Designing a minibinder against an Endogonaceae acyl-CoA N-acyltransferase

The target is an acyl-CoA N-acyltransferase from Endogonaceae.

Target sequence: MSTASETSDSSVLDFPSADSTFFKANTYHITPDVCLTPFLNTDVLALVHIHATSPNIERFTNNTQNPYTVTDAVEFLLRAQRDLIHEPTGTCLKFAIRDSRTMKLVGLLGVFRSWKYGPGDERWWSLGYALAEAWTRRGIVTACVRCVMEQVGRKLGARWWECQAMVGNLASRKVLEKCGFVLVEEVEGGMEKRVRGPDGKIRVERIDAWFFEKKE

Starting minibinder: MSLEELFKKIEELLEDVDFKNMTDEEFDKLEEKFFDLIQEYAKKNGPDNFPTVFQLVLIFFAYKNNGAEALKKLLFDKDDYGYRDSRDFYI

This is the structural model for those sequences.
Amino acid sequence: MSTASETSDSSVLDFPSADSTFFKANTYHITPDVCLTPFLNTDVLALVHIHATSPNIERFTNNTQNPYTVTDAVEFLLRAQRDLIHEPTGTCLKFAIRDSRTMKLVGLLGVFRSWKYGPGDERWWSLGYALAEAWTRRGIVTACVRCVMEQVGRKLGARWWECQAMVGNLASRKVLEKCGFVLVEEVEGGMEKRVRGPDGKIRVERIDAWFFEKKE
Amino acid sequence: MSLEELFKKIEELLEDVDFKNMTDEEFDKLEEKFFDLIQEYAKKNGPDNFPTVFQLVLIFFAYKNNGAEALKKLLFDKDDYGYRDSRDFYI
């Protein structure tokens, strides 16, 4: 049933395939067991899996879904695809953290223009991440963040970085401090957390936030 | 099998899944079944149609929480500063 005169852009998700030049050029080997790659259209259920098995991801992300559904995973991938590439440089900004042995998605890492400083100076960048509980406490996120700031940041012309974490997220704070970030501010109610509960309604609350900066 | 029947089978496959307590092996088997359902439908409608059918499955799930205007924003309304979407990544 045709509801529209659709063109060749009717695809919902259109991440480049694993054998594409783009995917290969934007794959970074972190350890023998871990790599960063662009997302794949087929990452949908792996995203559901890591959210379901990782209570700290639900606790410490600003968009919380309980339960996390296939629809939530599709929506996440749509957002990642929309903002995948830094247009001036062609650089990939959104990554899956993968088990190199199976290529299964076990985590996420996104690179973003700084909302706080970026409008005034495009050399300010930010990043965020999430890692499946089973893969934590192995130095993986620290290694991924260092690689991204060095390799991806160089392609972007990034000079300074800023990051946020919810107050109480000690694991993220430790990662950031190991990567050379300095806690510069704690702000009561400095973040907005959106929670979609089982009834489908979104509730919004303000959460205390830590702000970090890395200046050479 | 119709496209509606495919969607119903996928929903049934996923409806009672206990993702929280699932082993990696159990998850891999579930994922294989998910892709197999899509591939078997795709083969009935022509060889090598998996990508096309997979897109229809993605549309089915995306539309559940979104009206047409919200879906247009997810597809096309770039976030220059990444502010809204960066919140999916902070731990």
């Amino acid at each position: 049933m045709s509801t529209a005169s659709e063109t060749s852009d009717s695809s919902v998700l259109d991440f480049p395939s694993a054998d594409s030049t783009f995917f290969k050029a934007n794959t970074y080997h972190i350890t023998p067991d871990v790599c960063l790659t662009p997302f794949l259209n087929t990452d949908v259920l792996a995203l559901v899996h890591i959210h379901a098995t990782s209570p700290n991801i639900e606790r410490f992300t600003n968009n919380t879904q309980n339960p996390y559904t296939v629809t939530d995973a599709v929506e996440f991938l749509l957002r990642a695809q929309r903002d995948l590439i830094h247009e001036p440089t062609g650089t990939c900004l959104k990554f899956a953290i993968r088990d190199s042995r199976t290529m299964k998605l076990v985590g996420l890492l996104g690179v973003f223009r700084s909302w706080k400083y970026g409008p005034g100076d495009e050399r300010w960048w930010s990043l965020g991440y999430a890692l499946a509980e089973a893969w934590t406490r192995r130095g993986i996120v620290t290694a991924c963040v260092r690689c991204v700031m060095e390799q991806v940041g160089r392609k972007l012309g990034a000079r300074w970085w800023e990051c946020q974490a919810m107050v109480g997220n000690l694991a993220s704070r430790k990662v950031l401090e190991k990567c050379g970030f300095v806690l510069v501010e704690e702000v009561e109610g400095g973040m907005e957390k959106r929670v979609r509960g089982p009834d489908g309604k979104i509730r919004v609350e303000r959460i205390d936030a830590w702000f970090f900066e890395k200046k050479e | 099998m119709s496209l509606e029947e495919l969607f119903k089978k996928i929903e049934e496959l996923l409806e009672d899944v206990d993702f929280k307590n699932m082993t990696d092996e159990e998850f891999d088997k579930l994922e294989e079944k998910f892709f197999d359902l899509i591939q078997e439908y795709a083969k009935k409608n022509g060889p090598d149609n998996f990508p096309t059918v997979f897109q229809l499955v993605l549309i089915f799930f995306a539309y559940k929480n979104n009206g047409a205007e919200a879906l247009k924003k997810l597809l096309f309304d770039k976030d220059d500063y990444g502010y809204r979407d960066s919140r999916d990544f902070y731990i």

Every structure and outcome here comes from computation, so "better" and "poorer" describe predictions and not measured affinities.

The first design makes the mutation L75K, and predicted binding is greatly reduced. The binder's L75, in helix 4, rests against the target's V12. With lysine there, the binder can no longer be placed reliably, probably because a charged side chain makes a poor partner for valine. The starting sequence remains the current lead.

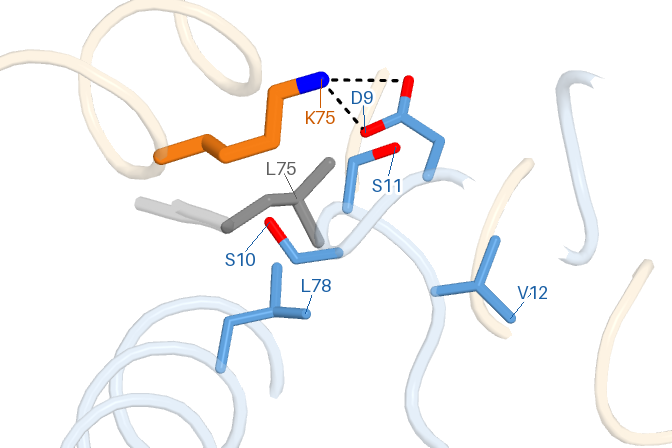
L75K near target S11, V12 and L78, with the old side chain in gray, the new one in orange and target residues in blue. Each close-up shows one of several predicted models, with close polar atoms joined by dashes; the discussion ignores those that don't recur across predictions.

Combining L14F, E31F and F61L gives a much poorer predicted binder. In the lead, L14 in helix 1 and E31 in helix 2 both touch the target's L45, while F61 in helix 3 meets the target's V70 and T71. Two new rings might crowd L45, but the modelled complex is too uncertain to single out a mutation.

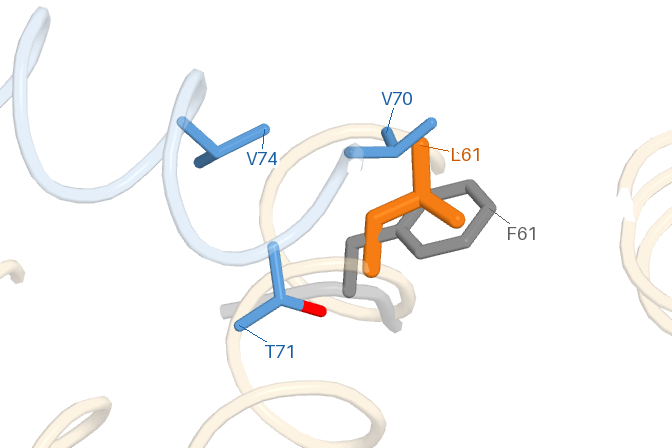
F61L, overlaid on the earlier pose, beside target V70, T71 and V74.

With L74A, K78P and I91F, the predicted effect is strongly negative. Alanine shortens a side chain that lies against the target's E75, L78 and R79, and proline removes a salt bridge to the target's E87. Phenylalanine enlarges the binder's last residue, which sits against target Y129 and A130. No dependable binding mode emerges, and any of the three could be responsible.

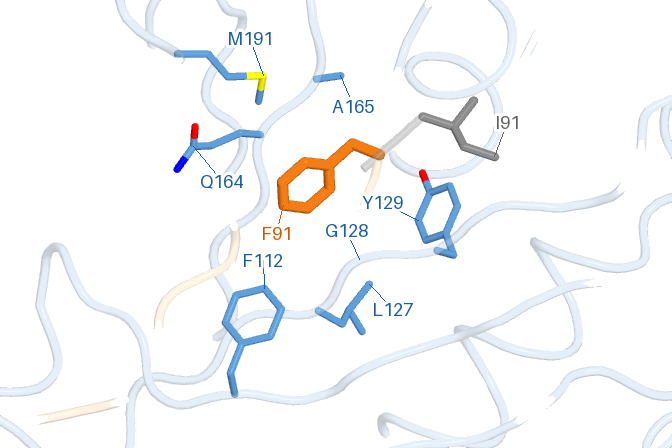
I91F among target F112, Y129, Q164 and M191.

F27S, E31V and I91Y together also reduce predicted binding sharply, leaving the binder's position unresolved. F27 in helix 2 covers the target's L45, A46, H49 and K104, a patch serine could hardly span, and E31 touches L45 too. This is another loss involving an aromatic at binder position 91, though neither design tests that change alone.

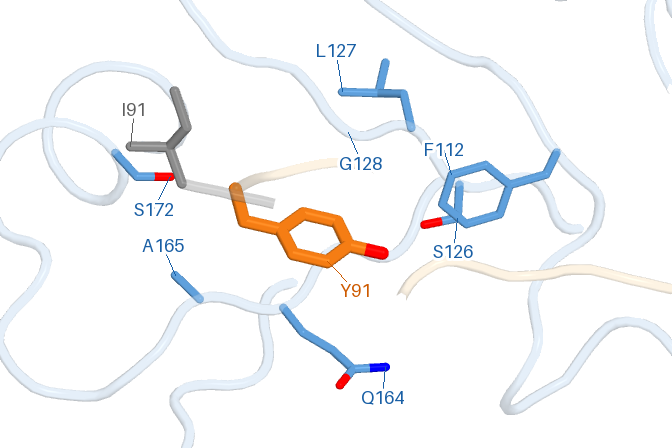
I91Y near target F112, G128, Q164 and S172.

Q55T on its own makes a far poorer predicted binder. From helix 3, Q55 touches the target's S11 and hydrogen-bonds to the backbone of V12 and L13. Threonine is also polar, but is probably too short to reach those backbone groups, and the model finds no convincing complex.

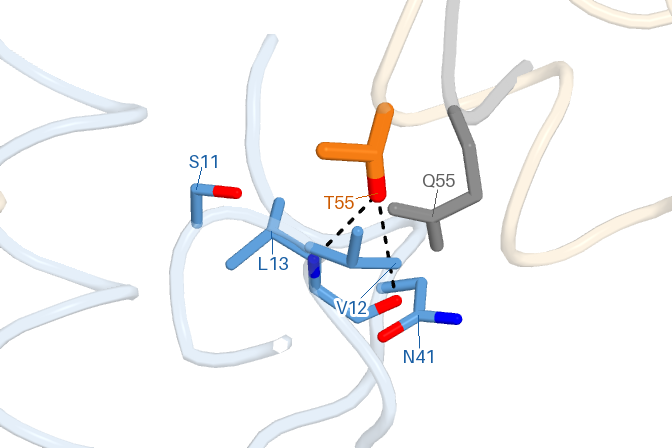
Q55T beside target S11, V12 and L13.

For F54R, predicted binding falls steeply. The binder's F54, also in helix 3, lies against the target's N41 and T42. Although both are polar, they seem better served by a flat ring than by a flexible, charged arginine, which leaves the docking uncertain.

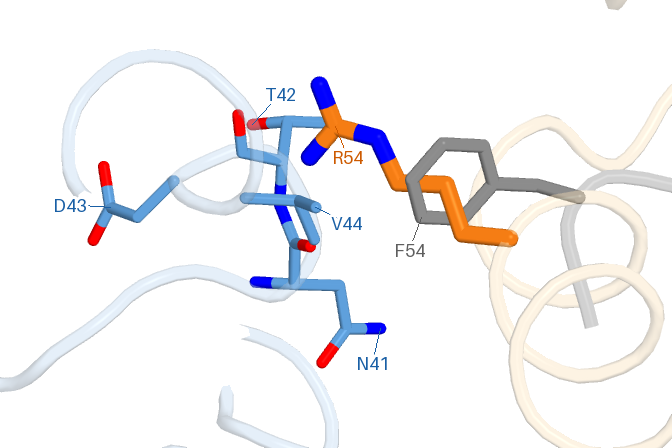
F54R, overlaid on the earlier pose, near target N41, T42 and V44.

Taken alone, F61L improves predicted binding. Leucine keeps the contact with the target's V70, while the backbone hydrogen bond to T71 disappears and the binder shifts. Its M22 backbone now bonds to target H49, its L58 reaches V44, and its N66 trades E75 for T71 as a hydrogen-bond partner. The smaller side chain may let the binder settle more comfortably. This design becomes the current lead, and suggests that the earlier loss involving F61L depended on L14F, E31F or both.

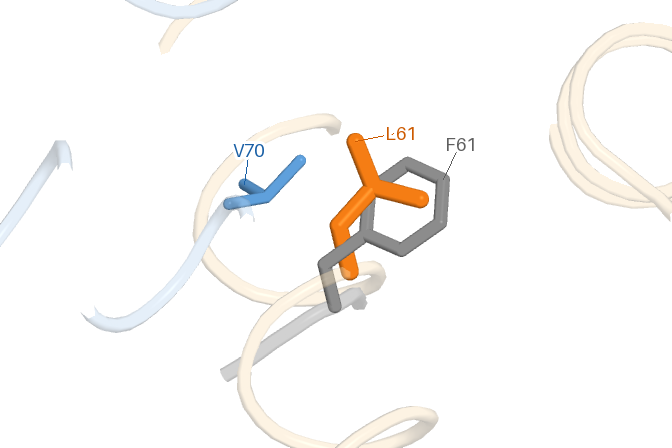
F61L beside target V70, with the old binder overlaid on the new pose.

Adding F27L, F89H and Y90T yields a poorer predicted binder. Leucine at 27 keeps the same target partners, but the binder's tail changes considerably. F89 fills a largely hydrophobic pocket that includes target F76, L108 and L109, and its backbone bonds to Y129. The more polar histidine gives this up and touches F112 instead. Threonine only grazes the target, whereas Y90 lay against its Q164 and M191. The tail mutations are the likelier cause, and the lead stands.

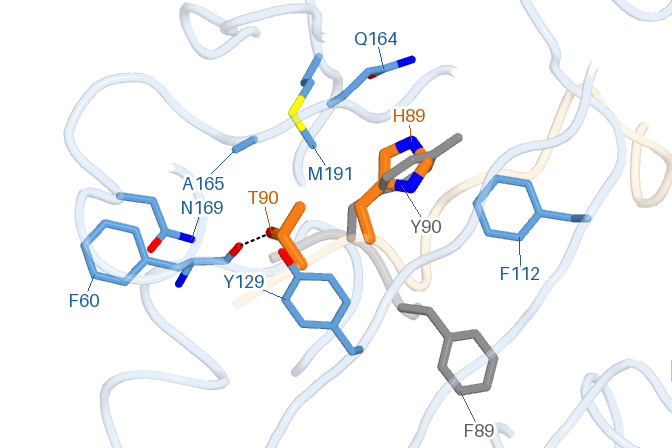
F89H and Y90T with target F60, F112, Y129, Q164 and M191.

I91M leaves predicted binding essentially unchanged. Like isoleucine, methionine touches the target's A130. It also reaches L131, and its backbone bonds to Y129 and S172 in place of N169. The flexible chain appears to fit without offering a clear advantage, so it is not carried forward here.

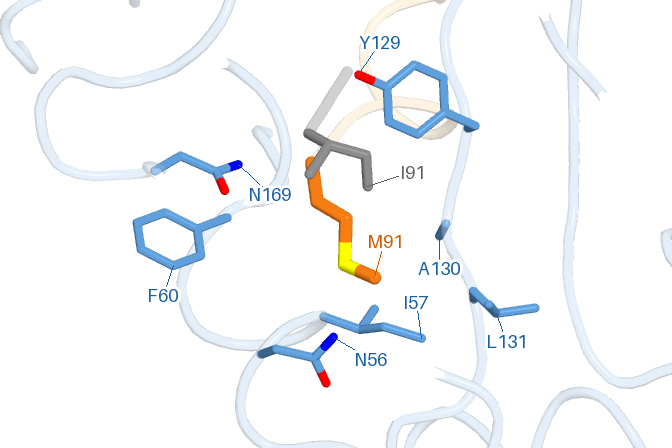
I91M near target Y129, A130, L131 and N169.

A62L, R87E and I91M together have a positive predicted effect. The binder's A62 in helix 3 hardly reaches the target's T71, whereas leucine fills the space among V12, T71 and V74. In helix 5, E87 loses arginine's contact with target W115 but keeps the one with N62, adding a backbone hydrogen bond to it. M91 nestles among the target's N56, Y129, A130 and L131. Since I91M alone made little difference, the added hydrophobic contact at 62 is a plausible source of the gain, though R87E or the combination may matter. All three enter the current lead.

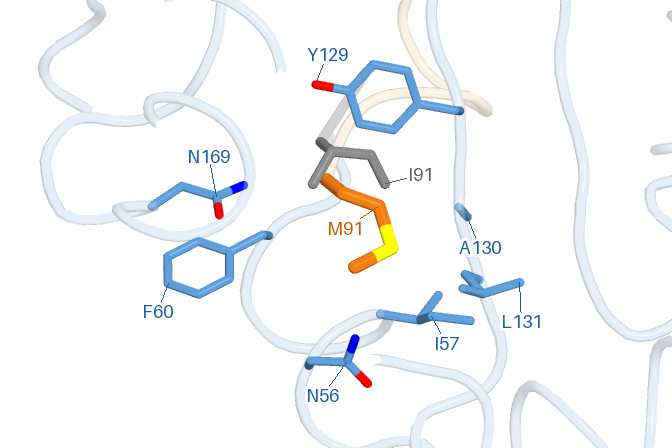
I91M with target N56, Y129, A130 and L131.

Predicted binding is greatly reduced by F50I, L58I and L62N, all in helix 3. F50 only brushes the target's T42, but L58 sits against its V12, L13 and V44, and L62 against its V12, T71 and V74. Isoleucine branches closer to the backbone and asparagine is polar, so either might spoil this mostly hydrophobic fit. With no trustworthy complex to inspect, their effects cannot be separated.

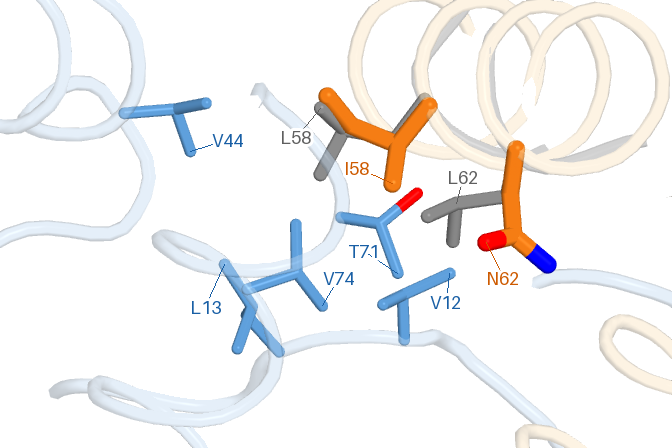
L58I and L62N, overlaid on the earlier pose, near target V12, L13, V44, T71 and V74.

K20A, M22L and L74A produce about the same predicted binding as the lead, which stays in place. In the loop after helix 1, A20 makes closer contact with the target's A52. L22 preserves the hydrogen bond to target H49, which needs only the binder's backbone. A74 largely lets go of the target's E75 and L78, while the binder's Y81 picks up E75. Leucine at 74 therefore looks dispensable, at least in this combination.

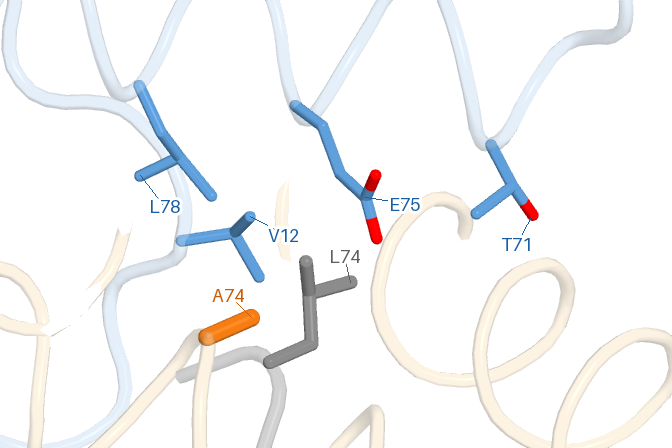
L74A near target V12, T71, E75 and L78.

With S86A, the predicted effect is neutral, and the lead keeps its serine. Both residues touch the target's F112 from helix 5, suggesting that this contact does not depend on the hydroxyl group.

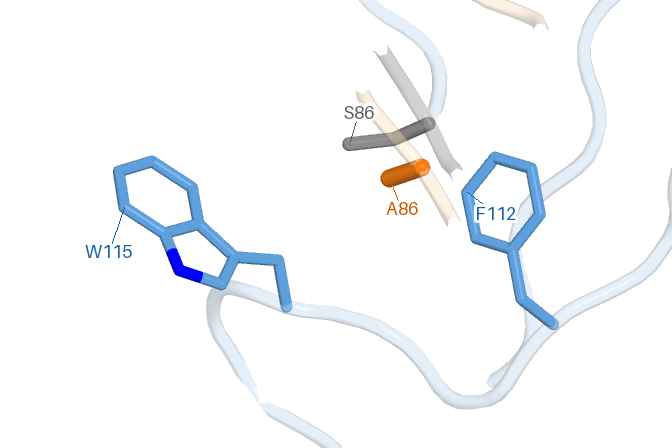
S86A beside target F112 and W115.

The design carrying N66F, D85R and E87S is a poorer predicted binder. F66 still touches the target's T71 but cannot form asparagine's hydrogen bond. D85 makes a salt bridge with the target's K94, despite lying near its like-charged D83, while R85 holds no lasting contact, perhaps repelled by nearby basic residues. S87 loses the contact and backbone bond with target N62. Each loss could contribute, and none of these mutations is kept.

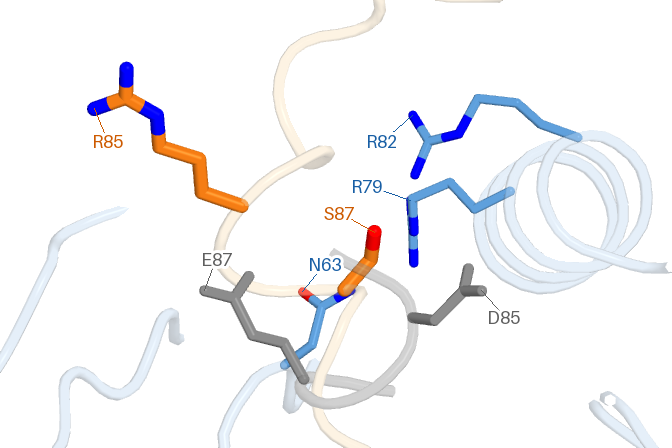
D85R and E87S near target N63, R79 and R82, with the old binder overlaid on the new pose.

P51T makes no appreciable difference to predicted binding and is not retained. Neither proline nor threonine at this helix 3 position stays in contact with the target, and small contact changes elsewhere have no evident net effect.

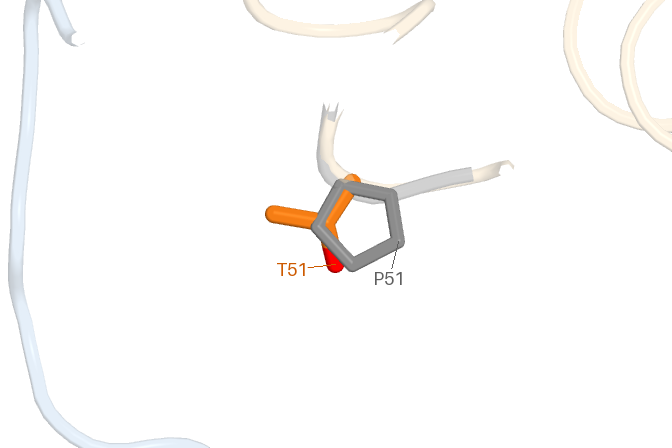
P51T, with no target residue close enough to be drawn.

The best design overall carries F61L, A62L, R87E and I91M. It is a far better predicted binder than the starting sequence, with a confidently modelled interface.

Final sequence: MSLEELFKKIEELLEDVDFKNMTDEEFDKLEEKFFDLIQEYAKKNGPDNFPTVFQLVLIFLLYKNNGAEALKKLLFDKDDYGYRDSEDFYM

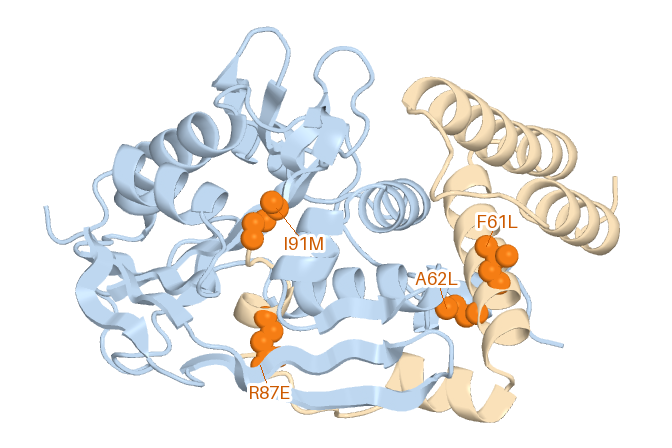
The final complex, with the target in pale blue, the binder in pale orange and side chains that differ from the start as orange spheres.

The predictions favor a binder that covers the target's V12, L13, V44, V70 and V74 with aliphatic side chains, here leucines at binder positions 58, 61, 62 and 75. Alongside these, they favor a ring at 54 against target N41 and T42, and glutamine at 55 to reach the backbone of V12 and L13. The clearest things to avoid are lysine at 75, arginine at 54 and shortening 55 to threonine, each of which sharply reduces predicted binding on its own.

Other preferences are more tentative because they rest mostly on combined mutations. The predictions favor a sizeable hydrophobic residue at binder position 27 over target L45 and H49, and a hydrogen-bonding one at 66 for target T71. In the tail, they favor an acid at 85 facing target K94, phenylalanine at 89 in the pocket by F76 and L108, tyrosine at 90 against Q164 and M191, and methionine or isoleucine at 91 beside A130. Extra rings at binder positions 14 and 31, a polar residue at 62 or 89, and an aromatic at 91 all appear only in poorer predicted binders.